The target is a DUF2059 domain-containing protein from Aquirhabdus.

Target sequence: MKRLYIVLTALLISNATFAFETNKPDKKLVAEYLVAAKFEDAANATLAAIVERLPKNTPPEQLAALKNALNKTMGWDATKDQLADLVSNTYTKQELEAYIQFSKTPAGISYSEKITPFSKGFSEIVIQNEANLKKAEQPSK

Starting minibinder sequence: MSKPELIVKSVILALAVMARRGMFGGNIPQNMKAAAEFVARKAEKMTDEELKEKIKELKEELQ

Folding the sequences together gives this model.
């Protein structure tokens, strides 16, 4: 009877340890996820969007200095290792594998291409309804 | 601070606040790209005084 409890307890502990080991993604899987989720492309596009809206009369040397400062602090090379650590500490191996698998399917590719235009359309809905909110707040209306 | 520096700072802080609020969901790269385009366009149209006030508000939220 006591030996049976010891064996069952050891099996439960061993299973929990094994599940924990298979749950954490390795560095290769994290790197594959970052590619599949397009984090580098988004980092580059984010900085480009900021630079595009700087005043046209910005002195060329100031523009170059701002681009360099943005890249050195917020660019892909500056942030990728921190992001990899965050992903490794946030998601399980199984979650990353499922996302990567989906991202490679025709549906996953189509879904990913639609996120940006969907987000733009959502912003337009918010803007329109904010205008309606202002009308609804006016006493004479 | 110059207008270009005000724009850069306000956009970066706005994106950080949006990220903290969870506004990018599970599609952070694509949603952050779209947000950056939107916030930068708005910042371009703001006066220096409006940008300074926005930066103050954003910093207070990020504390």
């Amino acid at each position: 009877m006591k030996r049976l409890y010891i064996v069952l307890t050891a099996l439960l502990i061993s299973n929990a340890t094994f599940a924990f080991e298979t749950n954490k993604p390795d560095k290769k899987l994290v790197a594959e996820y970052l590619v599949a989720a397009k984090f580098e492309d988004a980092a580059n596009a984010t900085l480009a969007a900021i630079v595009e809206r700087l005043p046209k009369n910005t002195p060329p040397e100031q523009l170059a200095a701002l681009k360099n400062a943005l890249n050195k602090t917020m660019g892909w090379d500056a942030t990728k290792d921190q992001l990899a650590d965050l992903v490794s500490n946030t998601y399980t191996k199984q979650e990353l594998e499922a996302y990567i698998q989906f991202s490679k399917t025709p549906a996953g590719i189509s879904y990913s291409e639609k996120i940006t235009p969907f987000s733009k359309g959502f912003s337009e809905i918010v803007i329109q309804n904010e205008a309606n909110l202002k009308k609804a707040e006016q006493p004479s209306k | 601070m110059s207008k270009p520096e005000l724009i850069v700072k306000s956009v970066i802080l706005a994106l950080a606040v949006m990220a903290r609020r969870g506004m990018f969901g599970g599609n952070i790269p694509q949603n952050m790209k779209a947000a950056a385009e939107f916030v930068a366009r708005k910042a371009e149209k703001m006066t220096d005084e409006e940008l300074k006030e926005k930066i103050k508000e954003l910093k207070e939220e990020l504390q």

All structures here are computed rather than measured, and each effect on binding is a prediction from a model's assessment of the interface.

The first mutant changes the binder's first helix, I to V at position 7 and V to F at position 8, and its second, K to H at position 33. Originally, I7 touches target L54 and P55, V8 meets target L66 and L70, and K33 lies against target A45. The combination is expected to hurt, so the starting design remains the running best. Those contacts persist, but binder I12 leaves target I50, perhaps because the reshaped helix face fits less well.

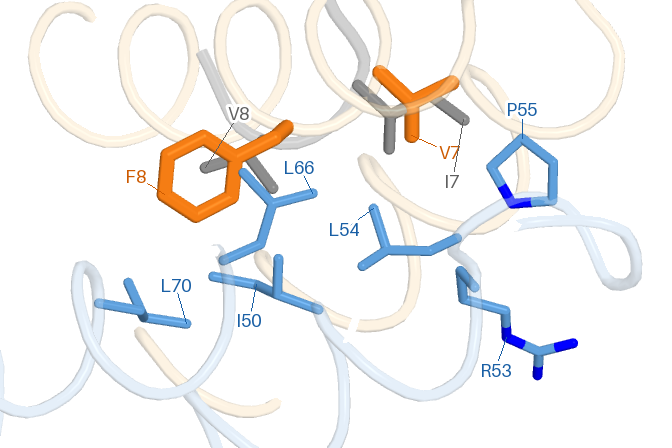
V to F at position 8 and I to V at position 7 near target L54, P55, L66 and L70, with old side chains gray, new ones orange and target residues blue. The close-ups each come from a single predicted structure, whose polar contacts are dashed; the text goes by what most predictions agree on, which may be fewer bonds.

Next come K to E at position 9, V to T at position 11 and I to P at position 28. K9 has no lasting partner, V11 touches target I50, and I28 grazes target F39. Predicted binding is about unchanged, and the mutant is set aside. T11 still meets target I50, plausibly because threonine is shaped like valine.

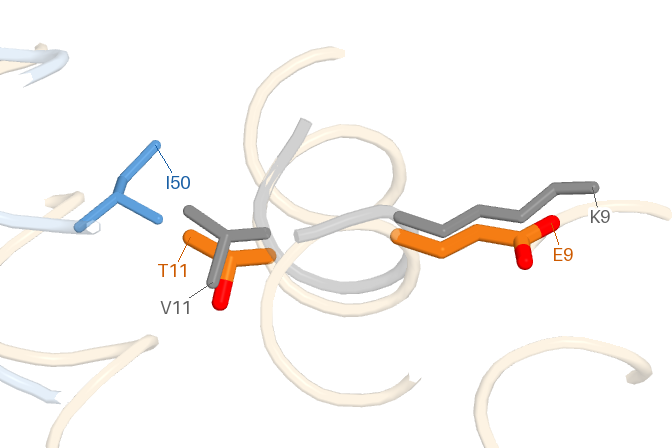
V to T at position 11 and K to E at position 9, with target I50.

The third mutant has N to H at position 27, K to Q at position 33 and E to K at position 37. The old residues touch target I115, A45 and, faintly, A49, respectively. The set is expected neither to help nor to hurt, and is not kept. H27, in the binder's loop, adds a hydrogen bond to target Y111, while binder Q30 loses one to target S112, possibly an even trade.

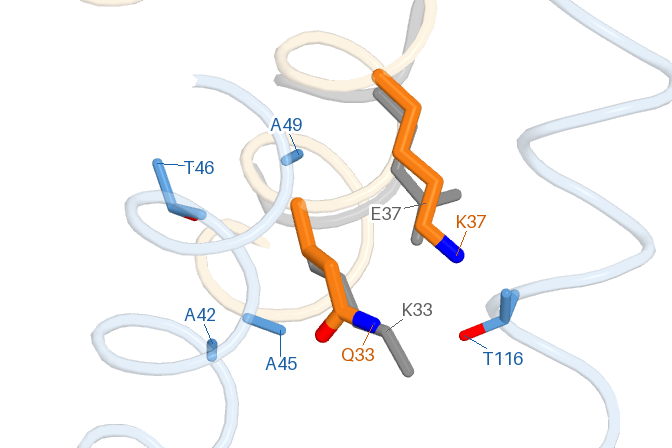
K to Q at position 33 and E to K at position 37, near target A45 and A49.

A single mutation, K to A at position 33, shortens the side chain lying against target A45. It is predicted to stabilize the complex, and this mutant becomes the running best. A33 touches both A42 and A45 of the target, and binder N27 gains hydrogen bonds to target Y99 and the target backbone at A37. A methyl group probably nestles against this alanine-rich helix better than a long, charged chain.

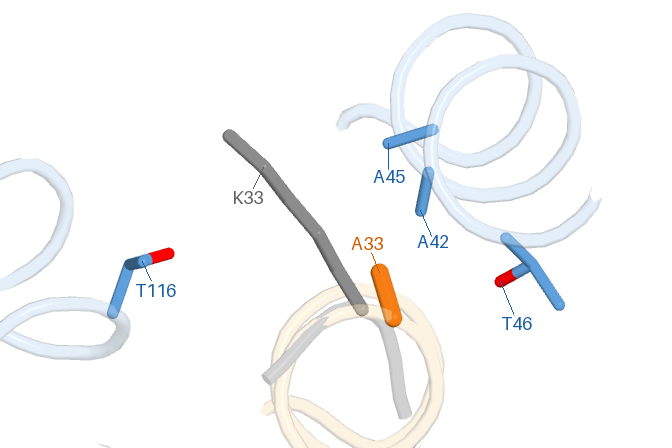
K to A at position 33, facing target A42, A45 and T46.

On that background come E to W at position 5, V to G at position 8 and E to D at position 44. E5 grazes target Q62 and L66, V8 contacts target L66 and L70, and E44 forms a salt bridge with target R53. This mutant is expected to hurt badly. W5 reaches target L66 and A69, and D44 keeps the bridge, but G8 loses the leucines. Glycine removes hydrophobic surface and weakens helices, making it the likeliest cause.

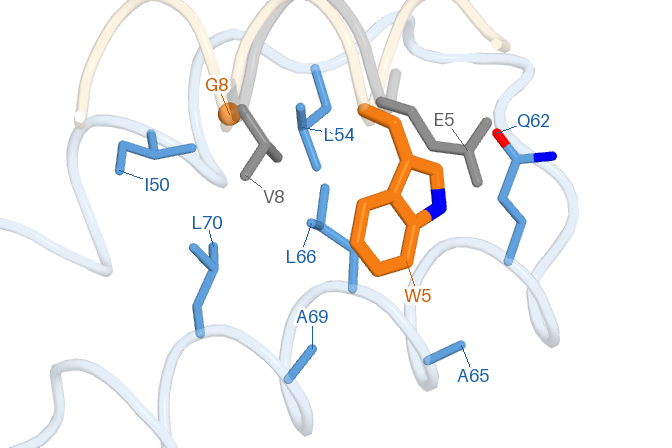
E to W at position 5 and V to G at position 8, near target L66, A69 and L70.

R to E at position 41 reverses a positive charge that sits against the likewise positive target R53. The complex is predicted to be about as stable as before, so R41 stays. E41 touches target R53 without forming a salt bridge, suggesting that charge matters little here.

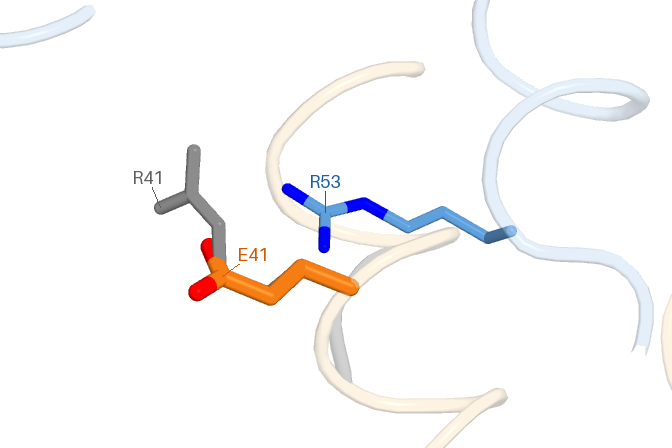
R to E at position 41, beside target R53.

The next mutant combines I to K at position 7, F to L at position 38 and E to V at position 44. I7 rests on target L54 and P55, F38 on target S123 and I127, and E44 pairs with target R53. Strong destabilization is predicted. K7 loses target L54, L38 loses target S123, and V44 cannot form the salt bridge. Any of these losses could contribute.

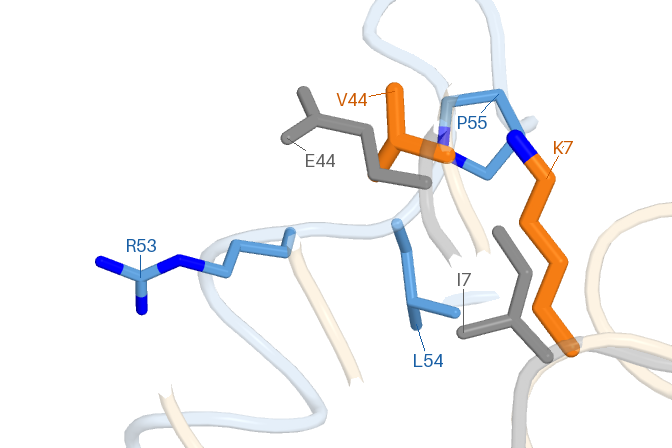
I to K at position 7 and E to V at position 44, with target R53, L54 and P55.

I to S at position 7, on its own, replaces the side chain covering target L54 and P55. It is expected to hurt severely. The binder can no longer be placed reliably, which suggests that this nonpolar patch needs more hydrophobic bulk than serine offers.

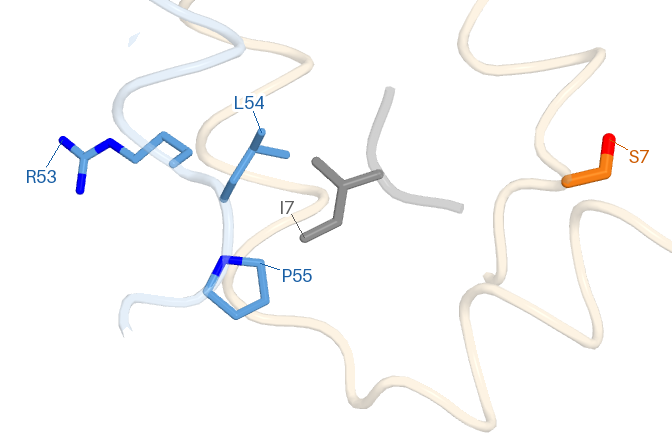
I to S at position 7, overlaid on the running best's pose near target R53, L54 and P55.

In the second helix, P to G at position 29, A to L at position 34 and A to I at position 36 arrive together. P29 touches target F39, A34 grazes target S119, and A36 meets target T46. They are predicted to destabilize the complex greatly. No dependable binding arrangement emerges, so contacts cannot explain why; lost rigidity at 29 or crowding at 36 is plausible.

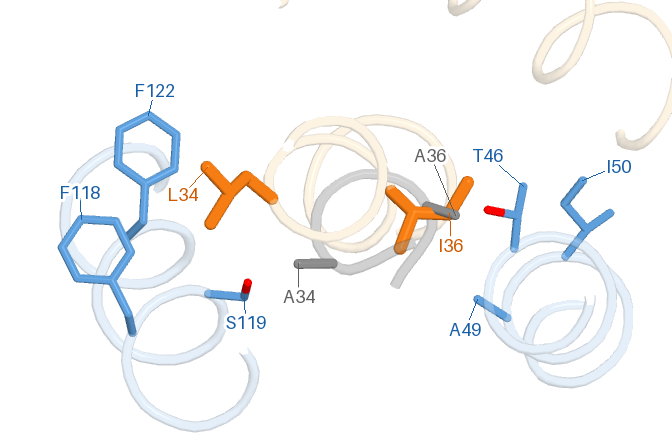
A to L at position 34 and A to I at position 36, near target T46, A49 and S119.

Another mutant carries E to Y at position 5, P to S at position 29 and A to V at position 33. E5 skims target Q62 and L66, P29 meets target F39, and A33 fits against target A42 and A45. The mutations are expected to hurt. All these partners remain, and S29 gains a hydrogen bond to the target backbone at A37 as binder N27 loses its own. The contacts offer no clear explanation.

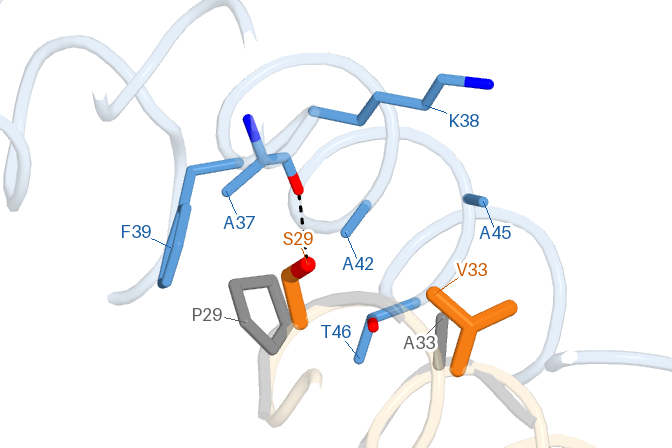
P to S at position 29 and A to V at position 33, with target A37, F39, A42 and A45.

Then come E to L at position 5, A to K at position 36 and E to G at position 37. E5 is only lightly engaged, A36 touches target T46, and E37 makes a salt bridge with target K120. The prediction is a much less stable complex, with the binder's placement uncertain. Lysine may be too large for position 36, while glycine cannot keep the bridge and may loosen the helix.

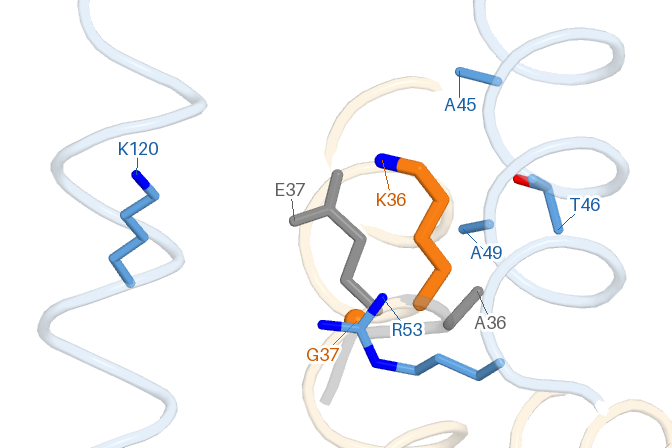
A to K at position 36 and E to G at position 37, near target T46, A49 and K120.

E to R at position 5 is joined by E to K at position 37 and A to G at position 40. Beforehand, E5 skims target Q62 and L66, E37 pairs with target K120, and A40 touches target R53. These mutations are expected to hurt considerably. K37 trades the bridge for contact with target A49, and G40 hardly reaches target R53. Since an earlier mutant tolerates K37, suspicion leans toward the glycine, though nothing isolates it.

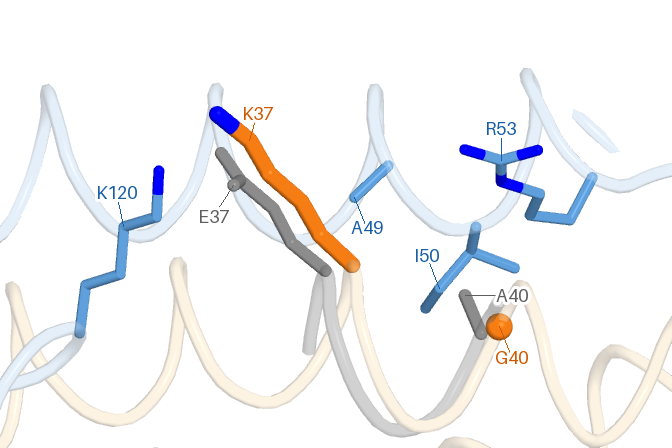
E to K at position 37 and A to G at position 40, with target A49, R53 and K120.

The following mutant has K to L at position 3, F to N at position 38 and R to K at position 41. K3 touches target P55, F38 target S123 and I127, and R41 target R53. It is predicted to destabilize the complex sharply. L3 and K41 keep their partners, but N38 loses target I127 and only brushes target S123. The missing aromatic surface is a likely reason.

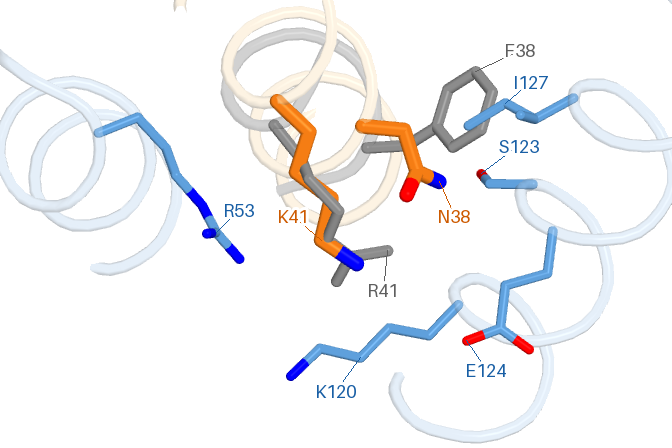
F to N at position 38 and R to K at position 41, near target R53, S123 and I127.

Next are E to I at position 5, Q to T at position 30 and A to Y at position 36. E5 makes only glancing contact, Q30 hydrogen-bonds to target S112 and touches target I115, and A36 faces target T46. The set is expected to hurt greatly, and yields no trustworthy model of the complex. Every larger residue tried at 36 shares this result, hinting at tight space, although each comes with other mutations.

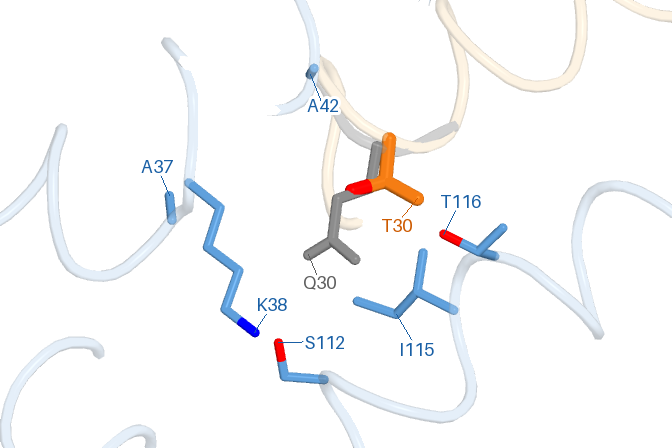
Q to T at position 30, near target S112, I115 and T116.

K to R at position 3, V to F at position 11 and R to W at position 41 replace residues touching target P55, I50 and R53, respectively. Together they are expected to help, and all enter the running best. R3 keeps target P55, F11 spans target T46 and I50, and W41 contacts target R53 and I127. The larger rings probably fill out the interface, but their contributions cannot be separated.

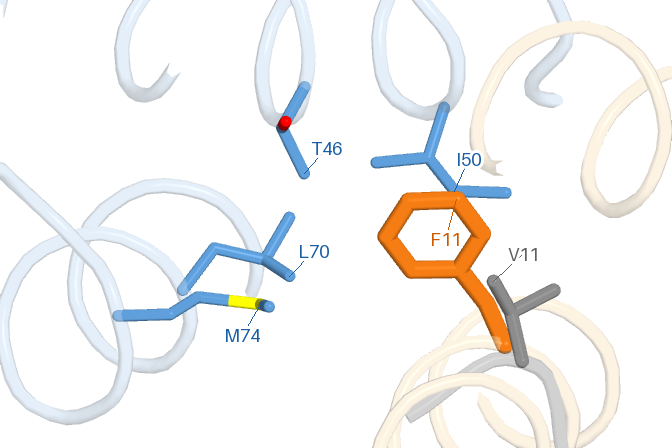
V to F at position 11, among target T46, I50, L70 and M74.

That design receives I to V at position 12, I to F at position 28 and A to L at position 34. I12 touches target L70, I28 grazes target Y91, and A34 skims target I115, T116 and S119. The mutant is predicted to stabilize the complex and becomes the running best. F28 settles against target F39, V12 only brushes target L70, T73 and M74, and L34 has no persistent partner. The aromatic pairing may explain the gain.

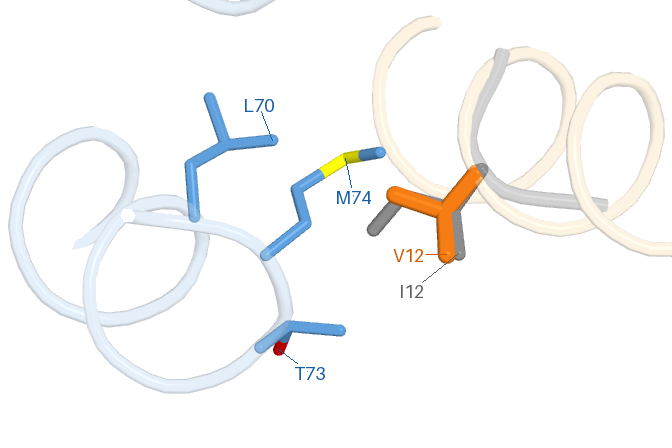
I to V at position 12, near target L70, T73 and M74.

E to K at position 5, F to H at position 11 and Q to N at position 30 follow. F11 covers target T46 and I50, while E5 and Q30 now both make only light contacts. This combination is expected to hurt substantially. H11 loses target T46, binder I7 leaves target I50, and binder V8 leaves target L54. A smaller, more polar ring may fail to support the surrounding packing.

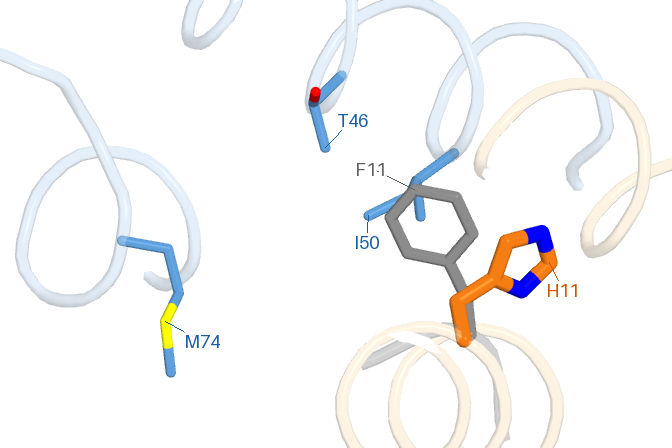
F to H at position 11, with target T46, I50 and M74.

Another mutant brings P to E at position 4, P to F at position 29 and A to Y at position 33. P4 sits among target P55, T58 and Q62, P29 against target A37 and F39, and A33 against target A42. Severe destabilization is predicted, and the binder's position is too uncertain to read contacts. Large rings may not fit where compact residues sit, and losing the prolines may alter how the helices begin.

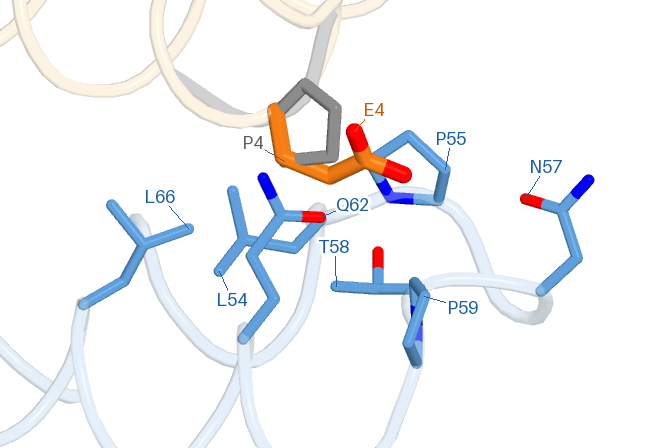
P to E at position 4, overlaid on the running best's pose near target P55, T58 and Q62.

E to V at position 5 comes with V to L at position 12 and A to L at position 33. E5 and V12 touch the target lightly, and A33 meets target A42. The mutant is expected to hurt a great deal. L12 reaches target M74 and L33 shifts to target A45 and T46, while binder E37 and A40 both lose target A49. Leucine at 33 may wedge the helices apart, consistent with the benefit of alanine there.

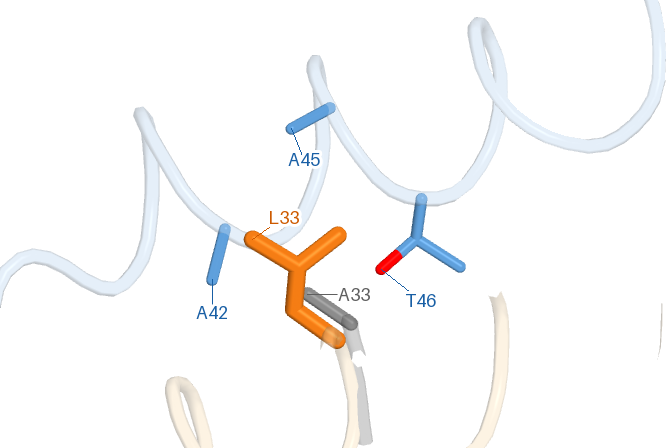
A to L at position 33, facing target A42, A45 and T46.

The best design overall carries R3, F11, V12, F28, A33, L34 and W41, and is predicted to form a far more stable complex than the start.

Final sequence: MSRPELIVKSFVLALAVMARRGMFGGNFPQNMALAAEFVAWKAEKMTDEELKEKIKELKEELQ

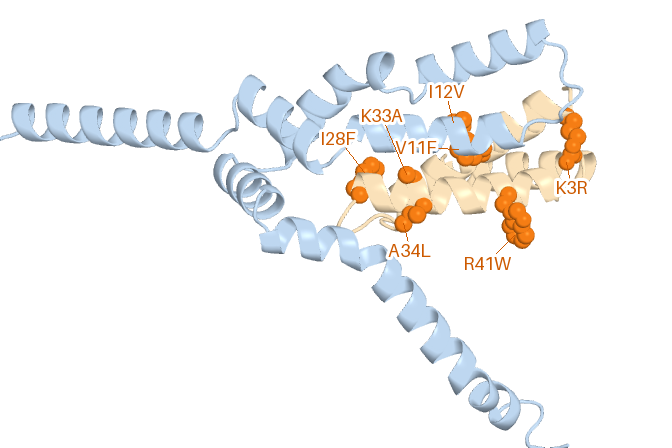
The final complex, with the target pale blue, the binder pale orange and side chains that differ from the start as orange spheres.

Against this target, the predictions favor a hydrophobic face on the binder's first helix. P4 sits against the target loop at P55 and T58, I7 and V8 cover target I50, L54, P55, L66 and L70, and an aromatic F11 spans target T46 and I50. The evidence is clearest at position 7, where serine alone is expected to do great harm.

On the second helix, they favor small residues facing the target helix from A42 to I50: alanine at 33, supported by a single mutation, and less directly at 36 and 40. Around these, the best design places F28 and P29 against target F39, with W41 touching target R53 and the acidic E37 and E44 forming salt bridges to it. F38 also seems worth keeping, although it has no firm target contact in the final model.

The predictions argue against polar residues at binder position 7 and bulk at 33. On evidence from combined mutations, they also disfavor larger residues at 36, glycine within the helices, and replacing P4 or P29.